Mutating a nanobody against a helix-turn-helix protein

The target is an HTH cro/C1-type domain-containing protein, or possibly one domain of it. The site considered here combines helical surfaces with neighboring loops.

Target sequence: MAMKNSIRVQRAIKNITQAELASLVNVSRQTINTMESGKYIPSTVLSLKIAAIFGVSVEQVFELEEGD

Starting nanobody: QVQLVESGGGLVQPGGSLRLSCAASGFSSEEFSRTPLGWFRQAPGQGLEAVAAILGSGRRTYYADSVKGRFTISRDNSKNTLYLQMNSLRAEDTAVYYCAADNPSGGGKEEDDFYWGQGTLVTVSS

A model of the two together, with the target as the first chain:
């Protein structure tokens, strides 16, 4: 099942770069980049950390594609 | 070749309302319905500010604190169109407003994160 994300949108809302987000959640910038393109599905823990950085629920950042 | 064209900007008095529209082309109907969209603005001498965002299904929205309760983002996926209803306008809302569509092909440069429109000017002044 593919998981969609809005990380680029949320970073723009908070005005932070991929590198800044990566630092905040202790992963590489490349990990953030591959996640944004949908090539990497984060762990539950990483997903929750990212949502916490953005100050939103995990469902506002990551969305399952219904009907897949 | 995705294109976004904004309209609906203009001069309005404080307390007034405007509705901005953004017509998208170059998406398939399926692509558009899945694409996160947003409105950004840039006031004179300032950087870009994210104003509002709406995710593909339309069920999830975000608003900057400065516009919550006054602005409403919406989308019409049958018309490939994004809207921003702006109520209770203030002088501080004066800016060029840009429509943006998420660009999954972005390569880590922030200017490549989105497809961008050319902008529409909103002036709130007596």
């Amino acid at each position: 099942m593919a998981m969609k994300n809005s990380i680029r949108v949320q970073r723009a809302i908070k005005n932070i770069t991929q590198a800044e987000l990566a630092s905040l959640v202790n992963v590489s910038r490349q990990t953030i980049n591959t996640m944004e393109s949908g090539k990497y599905i984060p762990s539950t823990v990483l997903s929750l950390k990212i949502a916490a950085i953005f100050g939103v629920s995990v469902e506002q950042v990551f969305e399952l594609e219904e009907g897949d | 070749q995705v294109q976004l064209v904004e309209s609906g900007g203009g001069l309005v008095q404080p307390g007034g309302s405007l509705r901005l529209s953004c017509a998208a082309s170059g998406f398939s109907s399926e692509e558009f319905s899945r694409t996160p969209l947003g409105w950004f603005r840039q006031a004179p001498g300032q950087g870009l500010e994210a104003v509002a965002a709406i995710l593909g299904s339309g069920r999830r929205t975000y608003y900057a604190d400065s516009v919550k309760g006054r602005f409403t983002i919406s989308r019409d996926n049958s018309k490939n169109t994004l809207y921003l209803q702006m109520n209770s306008l203030r002088a501080e809302d004066t800016a060029v407003y840009y429509c943006a569509a998420d660009n999954p092909s972005g390569g880590g440069k922030e200017e490549d994160d989105f497809y961008w429109g050319q902008g529409t000017l909103v002036t709130v002044s007596s």

All structures here are computed, and each mutation's effect is judged from the modelled interface rather than measured. Numbering runs sequentially along each chain, not by an antibody scheme. Mutated residues always belong to the binder, and the residues they touch to the target. Each variant is built on the best design so far, called the template. The first template is the starting nanobody, which has no reliable placement on the target.

1. Pro36→Asp changes a CDR1 residue whose contacts cannot yet be assigned. Would you agree that this variant should bind better than the template? Yes, it is predicted to bind far better, and it becomes the template. Asp36 forms a salt bridge with target Lys4, hydrogen-bonds to Ser6 and rests against Val9. A short carboxylate probably anchors the loop by pairing with a neighboring amine and hydroxyl, which proline's side chain cannot do.

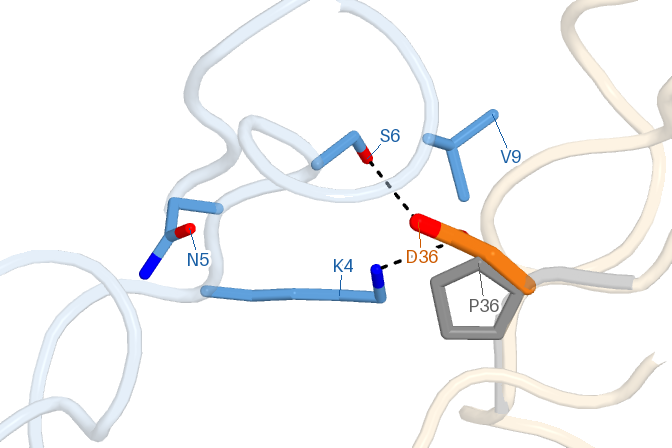
Pro36→Asp is shown with the old side chain in gray, the new one in orange, and target Lys4, Asn5, Ser6 and Val9 in blue. Throughout, dashed lines are the polar contacts of just the one model drawn; the description keeps to bonds found in a majority of the models.

2. Arg34→Gln, Arg60→His and Phe114→Leu alter CDR1, CDR2 and CDR3 respectively. Arg34 grazes target Met1, Lys4 and Glu65; Arg60 meets Glu59 and Gln60 and pairs with Glu63; Phe114 lies against Arg8, Val9 and Ala12. How does the variant compare with the template? Its predicted binding is better, and all three mutations are kept. Gln34 only brushes Lys4, His60 contacts Glu59 and Gln60, and Leu114 touches just Val9. Binder Ser57 gains hydrogen bonds to target Glu63. This comparison alone cannot divide the credit.

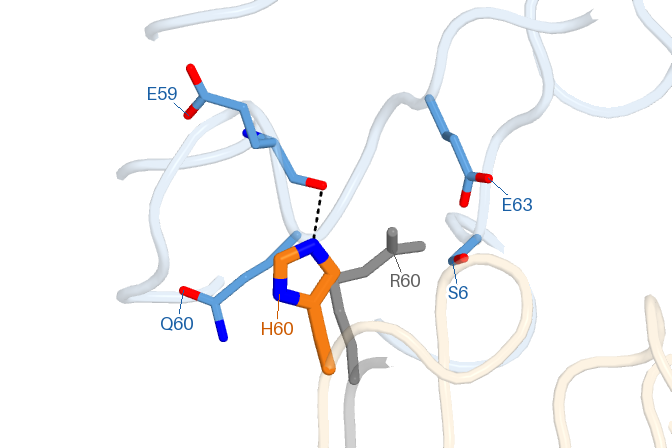
Arg60→His is shown with target Ser6, Glu59, Gln60 and Glu63.

3. Leu114→Phe restores the aromatic ring where leucine rests on target Val9. Is this variant predicted to be the better binder? No, it is predicted to be worse, so leucine stays. The ring again covers Arg8, Val9 and Ala12, but other contacts rearrange, with binder Ser57 and His60 losing some hydrogen bonding. Leucine's smaller size may let the rest of the interface settle better.

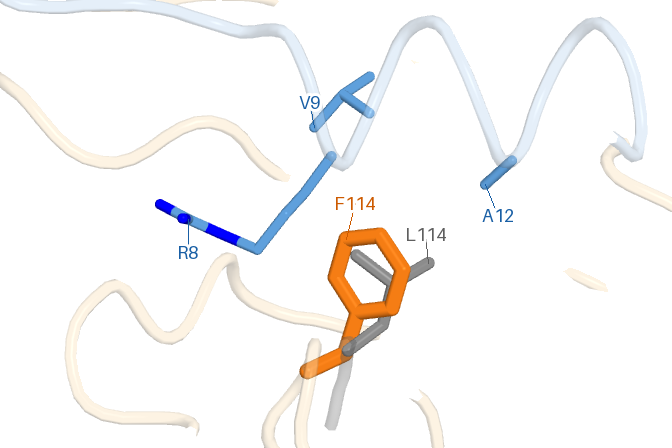
Leu114→Phe is shown with target Arg8, Val9 and Ala12.

4. His60→Arg replaces a residue that lies against target Glu59 and Gln60 and hydrogen-bonds to the Glu59 backbone. Is it fair to expect stronger binding? No, the prediction is about equal, and histidine stays. Arg60 pairs with target Glu63 and hydrogen-bonds to Ser6 and the Gln60 backbone, while binder Arg59 loses its own salt bridge to Glu63. One arginine seems simply to take over the other's partner.

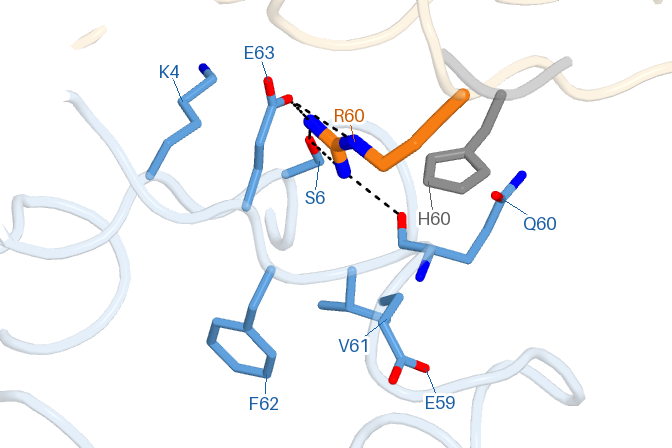
His60→Arg appears beside target Ser6, Glu59, Gln60 and Glu63.

5. Leu55→Tyr enlarges a CDR2 side chain that sits against target Val9. How does binding compare afterward? It is computed to be worse, and leucine is retained. Tyr55 touches target Ser6 and hydrogen-bonds to Gln10, but leaves Val9, while binder Arg59 and His60 lose some packing. The new hydrogen bond probably does not repay the cost of accommodating a larger, more polar group.

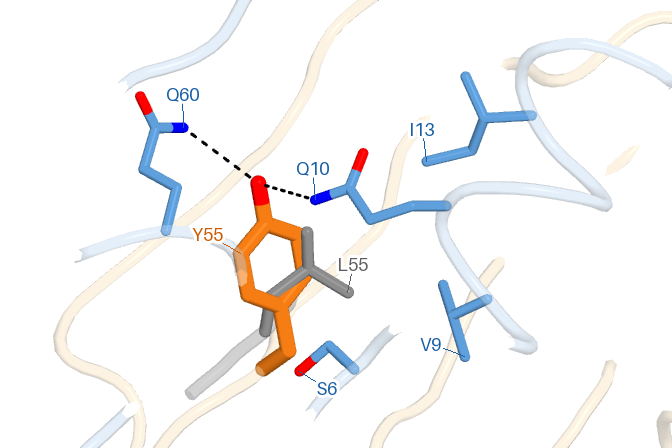
Leu55→Tyr appears with target Ser6, Val9, Gln10, Ile13 and Gln60.

6. Asn103→Tyr changes a CDR3 residue whose backbone hydrogen-bonds to target Arg8. Does the prediction favor this variant? No, it indicates worse binding, and the template stands. Tyr103 finds no lasting contact, the nanobody shifts, and binder Asp113 loses its salt bridge to target Arg11. Even a backbone contact can depend on the side chain, perhaps because that side chain shapes the loop.

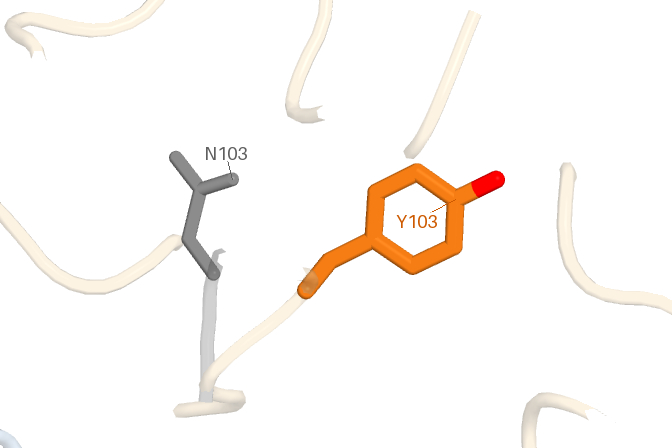
Asn103→Tyr is shown with no target residue near enough to draw.

7. His60→Leu, Pro104→Trp and Leu114→Ile come together. His60 contacts target Glu59 and Gln60, Pro104 grazes Arg8, and Leu114 rests on Val9. Would you agree that this variant should beat the template? The prediction disagrees: binding is far worse, and nothing is kept. The nanobody can no longer be placed reliably, so there are no contacts to explain the loss or single out a mutation.

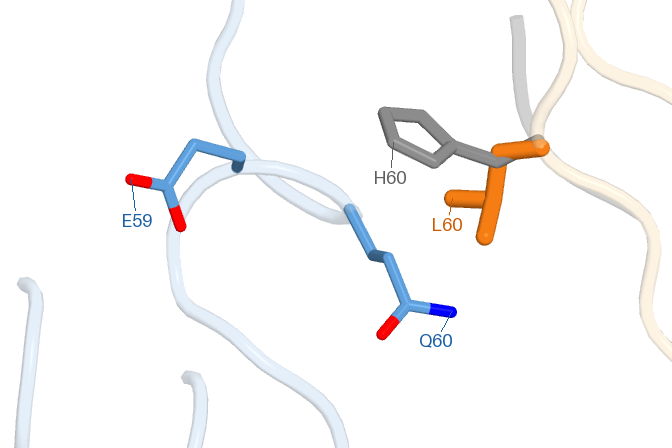
His60→Leu is shown near target Glu59 and Gln60, with the variant laid onto the template's pose.

8. Gly107→Tyr adds a large side chain where CDR3 only skims target Asn33. How does the variant measure up? It is predicted to bind comparably, and glycine stays. Tyrosine also only skims Asn33, suggesting that this position lies at the rim, where a ring finds room but little to grip.

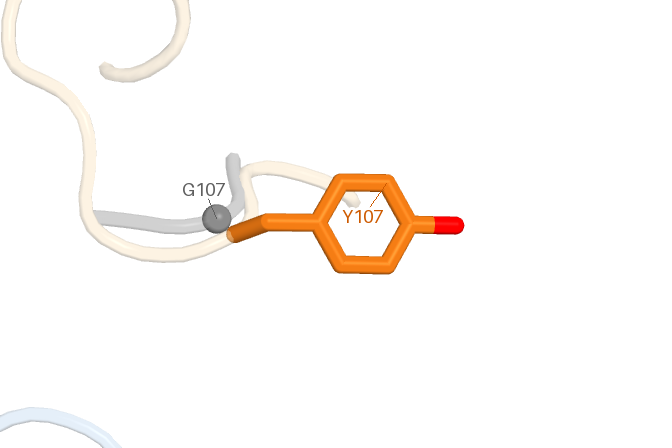
Gly107→Tyr is shown with no target residue within drawing range.

9. Gly108→Asp puts a charge where glycine lightly touches target Gln18 and Asn33. Is this the better binder in the model? No, predicted binding is about the same, and the mutation is not kept. Asp108 makes a salt bridge with target Arg29 and a hydrogen bond to Asn33. Such pairings may gain little over contact with water, though the contacts alone do not explain the tie.

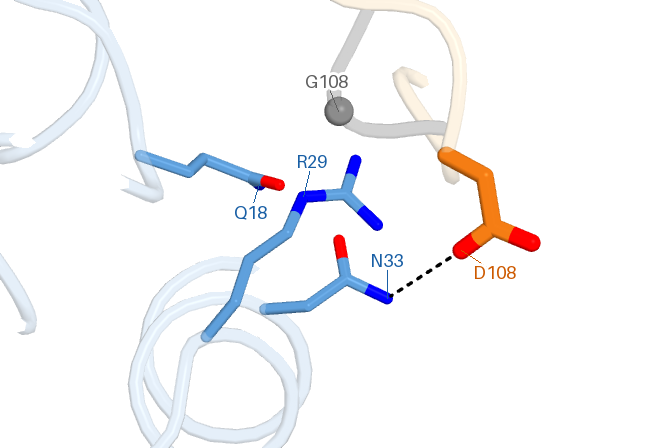
Gly108→Asp is shown with target Gln18, Arg29 and Asn33.

10. Gln34→Arg, Ser57→Arg and His60→Tyr are combined. Gln34 brushes target Lys4, Ser57 hydrogen-bonds to Glu63, and His60 contacts Glu59 and Gln60. Is it fair to expect a better binder? Yes, predicted binding improves, and this variant becomes the template. Arg34 now forms a salt bridge with target Glu65, Arg57 grazes Glu63 and Glu65, and Tyr60 lies against Glu59 and Gln60 without histidine's hydrogen bond. Added positive charge plausibly suits this acidic stretch, but no mutation is tested alone.

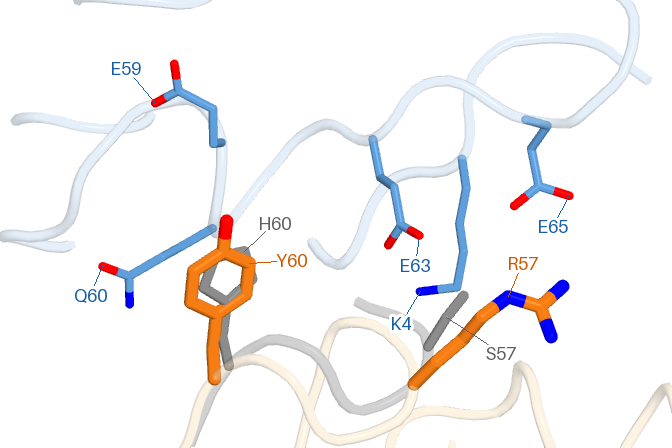
His60→Tyr and Ser57→Arg appear with target Lys4, Glu59, Gln60, Glu63 and Glu65.

11. In the variant with Arg59→Lys, Tyr60→Ser and Asp113→Tyr, both CDR2 and CDR3 change. Arg59 pairs with target Glu63, Tyr60 rests on Glu59 and Gln60, and Asp113 touches Arg8 and pairs with Arg11, close to the like-charged Glu36. How does binding compare? It is predicted to be far worse, and the template stands. No dependable pose emerges. Disrupted salt bridges and reduced packing could each contribute, outweighing any relief of repulsion from Glu36.

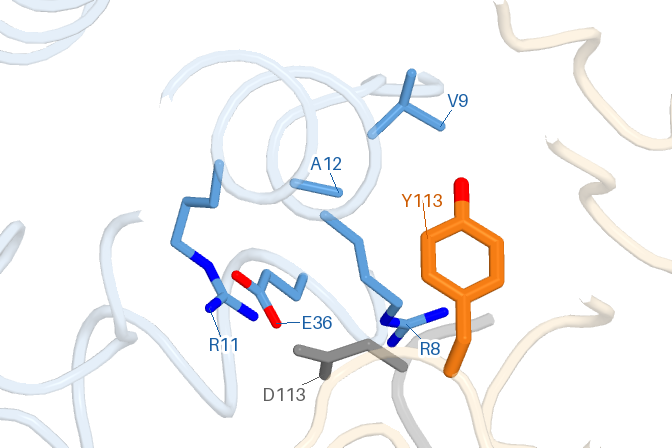
Asp113→Tyr is shown with target Arg8, Val9, Arg11, Ala12 and Glu36.

12. Arg57→Lys, Asp102→Lys and Leu114→Met are made together. Arg57 grazes target Glu63 and Glu65, Asp102 pairs with Arg8, and both Asp102 and Leu114 touch Val9. Is this variant predicted to bind better? No, it is predicted to bind far worse and is dropped. Lys57 gains a salt bridge to Glu65 and Met114 keeps Val9, but Lys102 gives up Arg8 and sits near target Lys4, hydrogen-bonding to the Asn5 backbone. Charge reversal beside a basic patch is a likely cause, although it is not isolated.

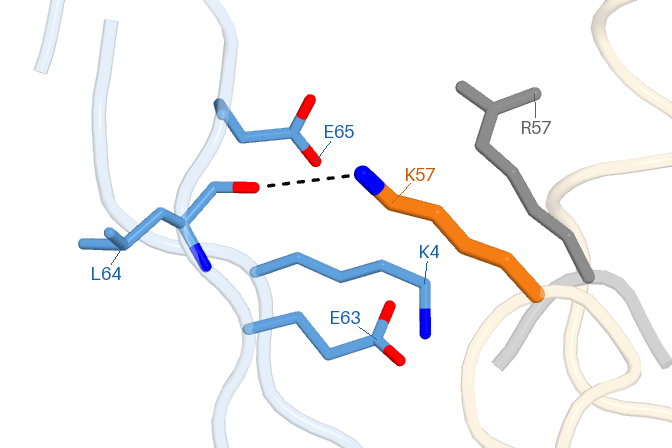
Arg57→Lys is shown with target Lys4, Glu63, Leu64 and Glu65.

13. Asp36→Phe, Gly56→Tyr and Tyr60→Lys alter CDR1 and CDR2. Asp36 engages target Lys4, Ser6 and Val9, Gly56 skims Glu63, and Tyr60 lies against Glu59 and Gln60. Would you agree that binding should improve? No, it is computed to be far worse, and none of these is kept. The nanobody has no trustworthy placement. Losing the Asp36 carboxylate is a plausible reason, given variant 1, but the other mutations may share the blame.

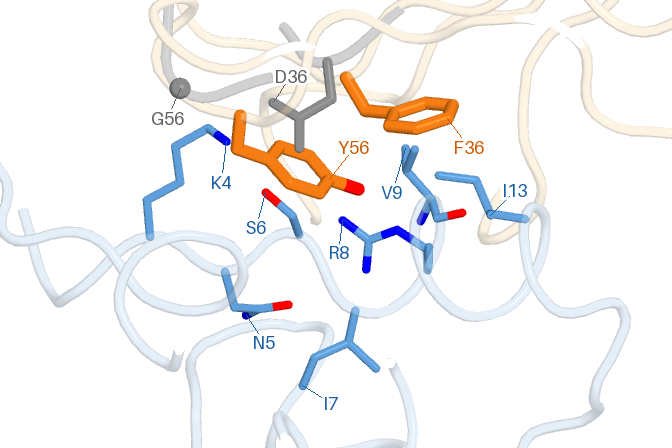
Asp36→Phe and Gly56→Tyr appear near target Lys4, Ser6, Val9 and Ile13, with the variant laid onto the template's pose.

14. Asp36→Pro returns the starting residue to the position facing target Lys4, Ser6 and Val9. How does this variant compare with the present template? Predicted binding is far worse, so aspartate stays. Proline touches the same residues but makes neither the salt bridge nor the hydrogen bond. This single mutation suggests that filling the space is not enough and that the polar pairing matters, although proline's rigid backbone may also count.

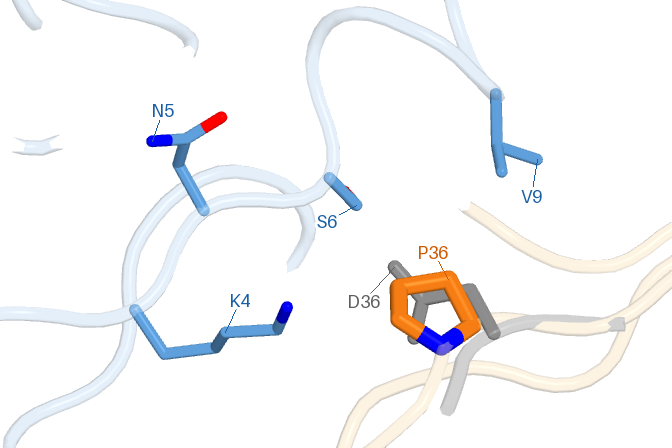
Asp36→Pro is shown with target Lys4, Asn5, Ser6 and Val9.

15. Ser28→Thr, Tyr60→Asn and Pro104→Tyr are combined. Ser28 has no lasting target contact, Tyr60 rests on target Glu59 and Gln60, and Pro104 grazes Arg8. Does the prediction favor this variant? No, it indicates worse binding, and the template is unchanged. Thr28 and Tyr104 gain no contacts, while Asn60 touches Gln60 and trades packing against Glu59 for a hydrogen bond to its backbone. Losing the ring's broad surface may matter, but indirect effects of the other mutations remain possible.

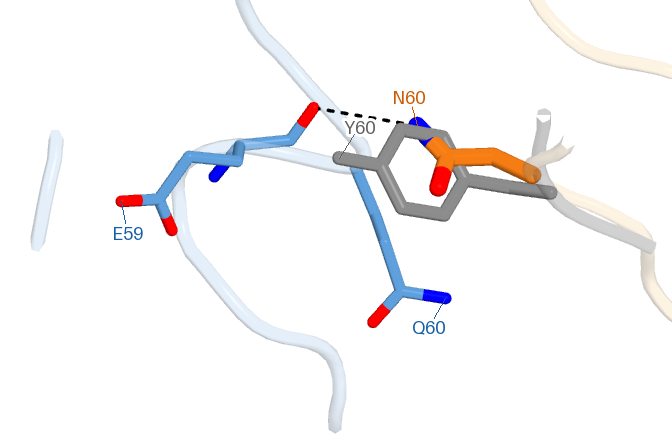
Tyr60→Asn appears beside target Glu59 and Gln60.

16. Arg34→Trp, Asp102→Tyr and Asp113→Tyr put aromatic rings in place of residues paired with target Glu65, Arg8 and Arg11 respectively. Is it fair to expect tighter binding? No, modelled binding is far worse, and the variant is dropped. The nanobody shifts, and of the new rings only Tyr102 keeps a steady contact, against Arg8. Even binder Asp36 loses its salt bridge to target Lys4. Aromatic bulk apparently cannot replace this set of charge pairs.

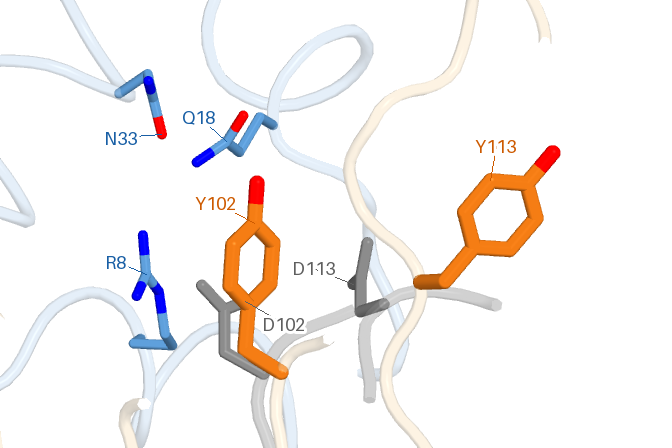
Asp102→Tyr and Asp113→Tyr appear with target Arg8, Gln18 and Asn33, with the template laid onto the variant's pose.

17. Asp36→Pro and Tyr60→Asn now accompany Asp112→Glu. Asp36 engages target Lys4, Ser6 and Val9, Tyr60 meets Glu59 and Gln60, and Asp112 has no stable partner. How does the combination fare? It is predicted to bind far worse and is not kept. Pro36 touches only Ser6 and Val9, Asn60 behaves as in variant 15, and Glu112 remains unengaged. Judging from variant 14, losing Asp36 could be enough to explain the decline.

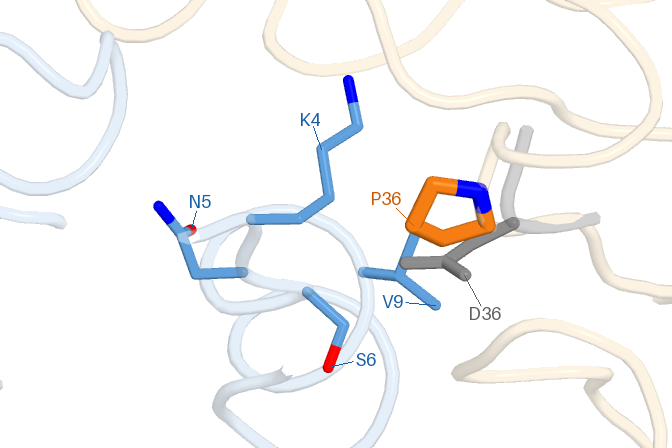
Asp36→Pro appears beside target Lys4, Asn5, Ser6 and Val9.

18. Arg59→Lys, Tyr62→Gly and Gly108→Met come together. Arg59 pairs with target Glu63, Tyr62 covers Ile13, and Gly108 skims Gln18, Arg29 and Asn33. Is this variant predicted to be the better binder? No, it is predicted to be worse, and the template stands. Neither Lys59 nor Gly62 holds a contact. Met108 leans on Arg29 and binder Phe40 reaches target Ile13, but these gains probably fall short of the lost salt bridge and tyrosine packing.

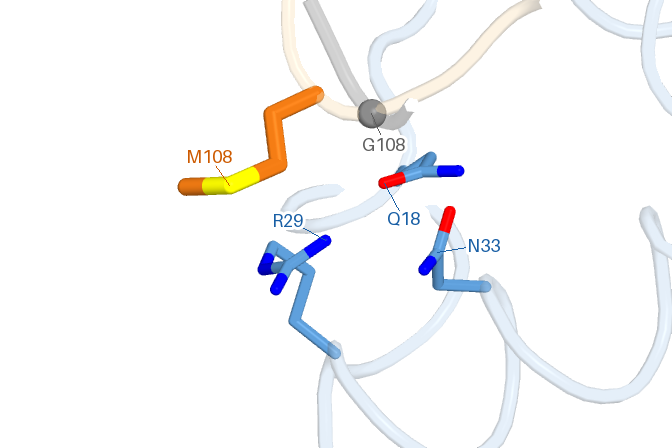
Gly108→Met is shown with target Gln18, Arg29 and Asn33.

19. Leu55→Lys, Gly108→Glu and Glu110→Asp are combined. Leu55 now rests on target Gln10, Gly108 skims Gln18, Arg29 and Asn33, and Glu110 touches Thr17. Would you agree that this variant should bind better? No, predicted binding is worse, and it is not kept. Asp110 gains a salt bridge with target Arg11, Glu108 stays peripheral, and Lys55 leaves Gln10 to pair with Glu63, close to target Lys4. That repulsion, or the cost of partly burying a charge, may outweigh the new pairings, though the mutations cannot be separated.

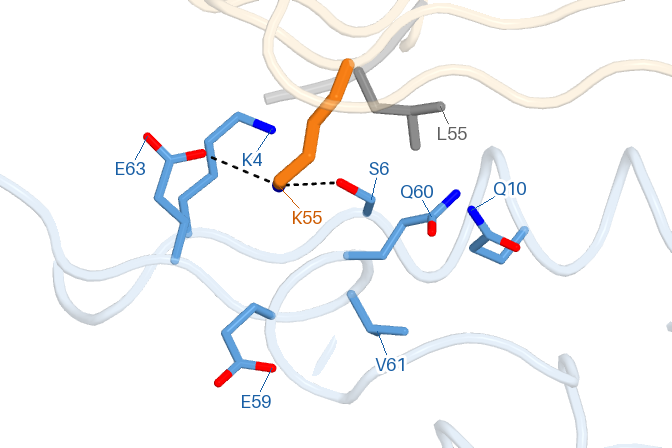
Leu55→Lys appears with target Lys4, Ser6, Gln10, Gln60 and Glu63.

The best design overall is variant 10, which has a confidently modelled interface and is predicted to bind far better than the start. It carries Pro36→Asp, Ser57→Arg, Arg60→Tyr and Phe114→Leu, with position 34 back at its original arginine.

Final sequence: QVQLVESGGGLVQPGGSLRLSCAASGFSSEEFSRTDLGWFRQAPGQGLEAVAAILGRGRYTYYADSVKGRFTISRDNSKNTLYLQMNSLRAEDTAVYYCAADNPSGGGKEEDDLYWGQGTLVTVSS

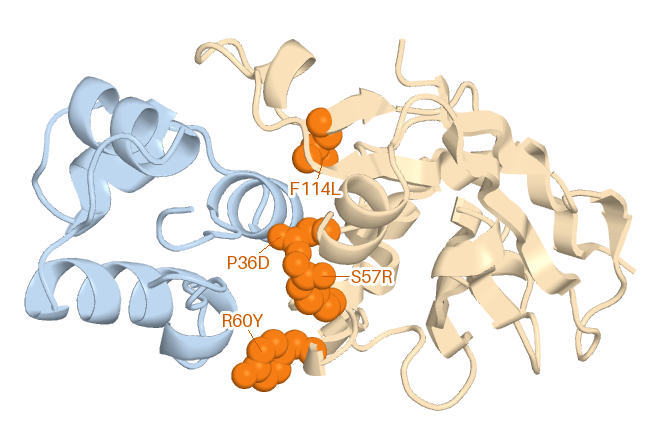
The final complex is shown with the target in pale blue, the binder in pale orange, and side chains that differ from the start as orange spheres.

The predictions favor a binder that brings acidic side chains to the target's basic N-terminal region and basic ones to its acidic tail. The clearest case is binder Asp36, facing target Lys4 and Ser6. Binder Asp102 and Asp113 pair with target Arg8 and Arg11, while binder Arg34 and Arg59 pair with target Glu65 and Glu63, although support for these comes only from combined mutations.

Around those charges, the predictions favor leucine at binder positions 55 and 114, against target Gln10 and Val9, and asparagine at 103, whose backbone holds target Arg8. Less certainly, they favor binder Tyr60 against target Glu59 and Gln60, and binder Tyr62 over target Ile13. The binder's framework adds Phe40 and Ala50, which meet target Ala12 and Ile13 but are untested. The predictions argue against proline at 36, aromatic rings at 55, 103 or 114, and removing or reversing the paired charges. They show no clear gain from tyrosine at 107 or aspartate at 108, on the rim of the interface.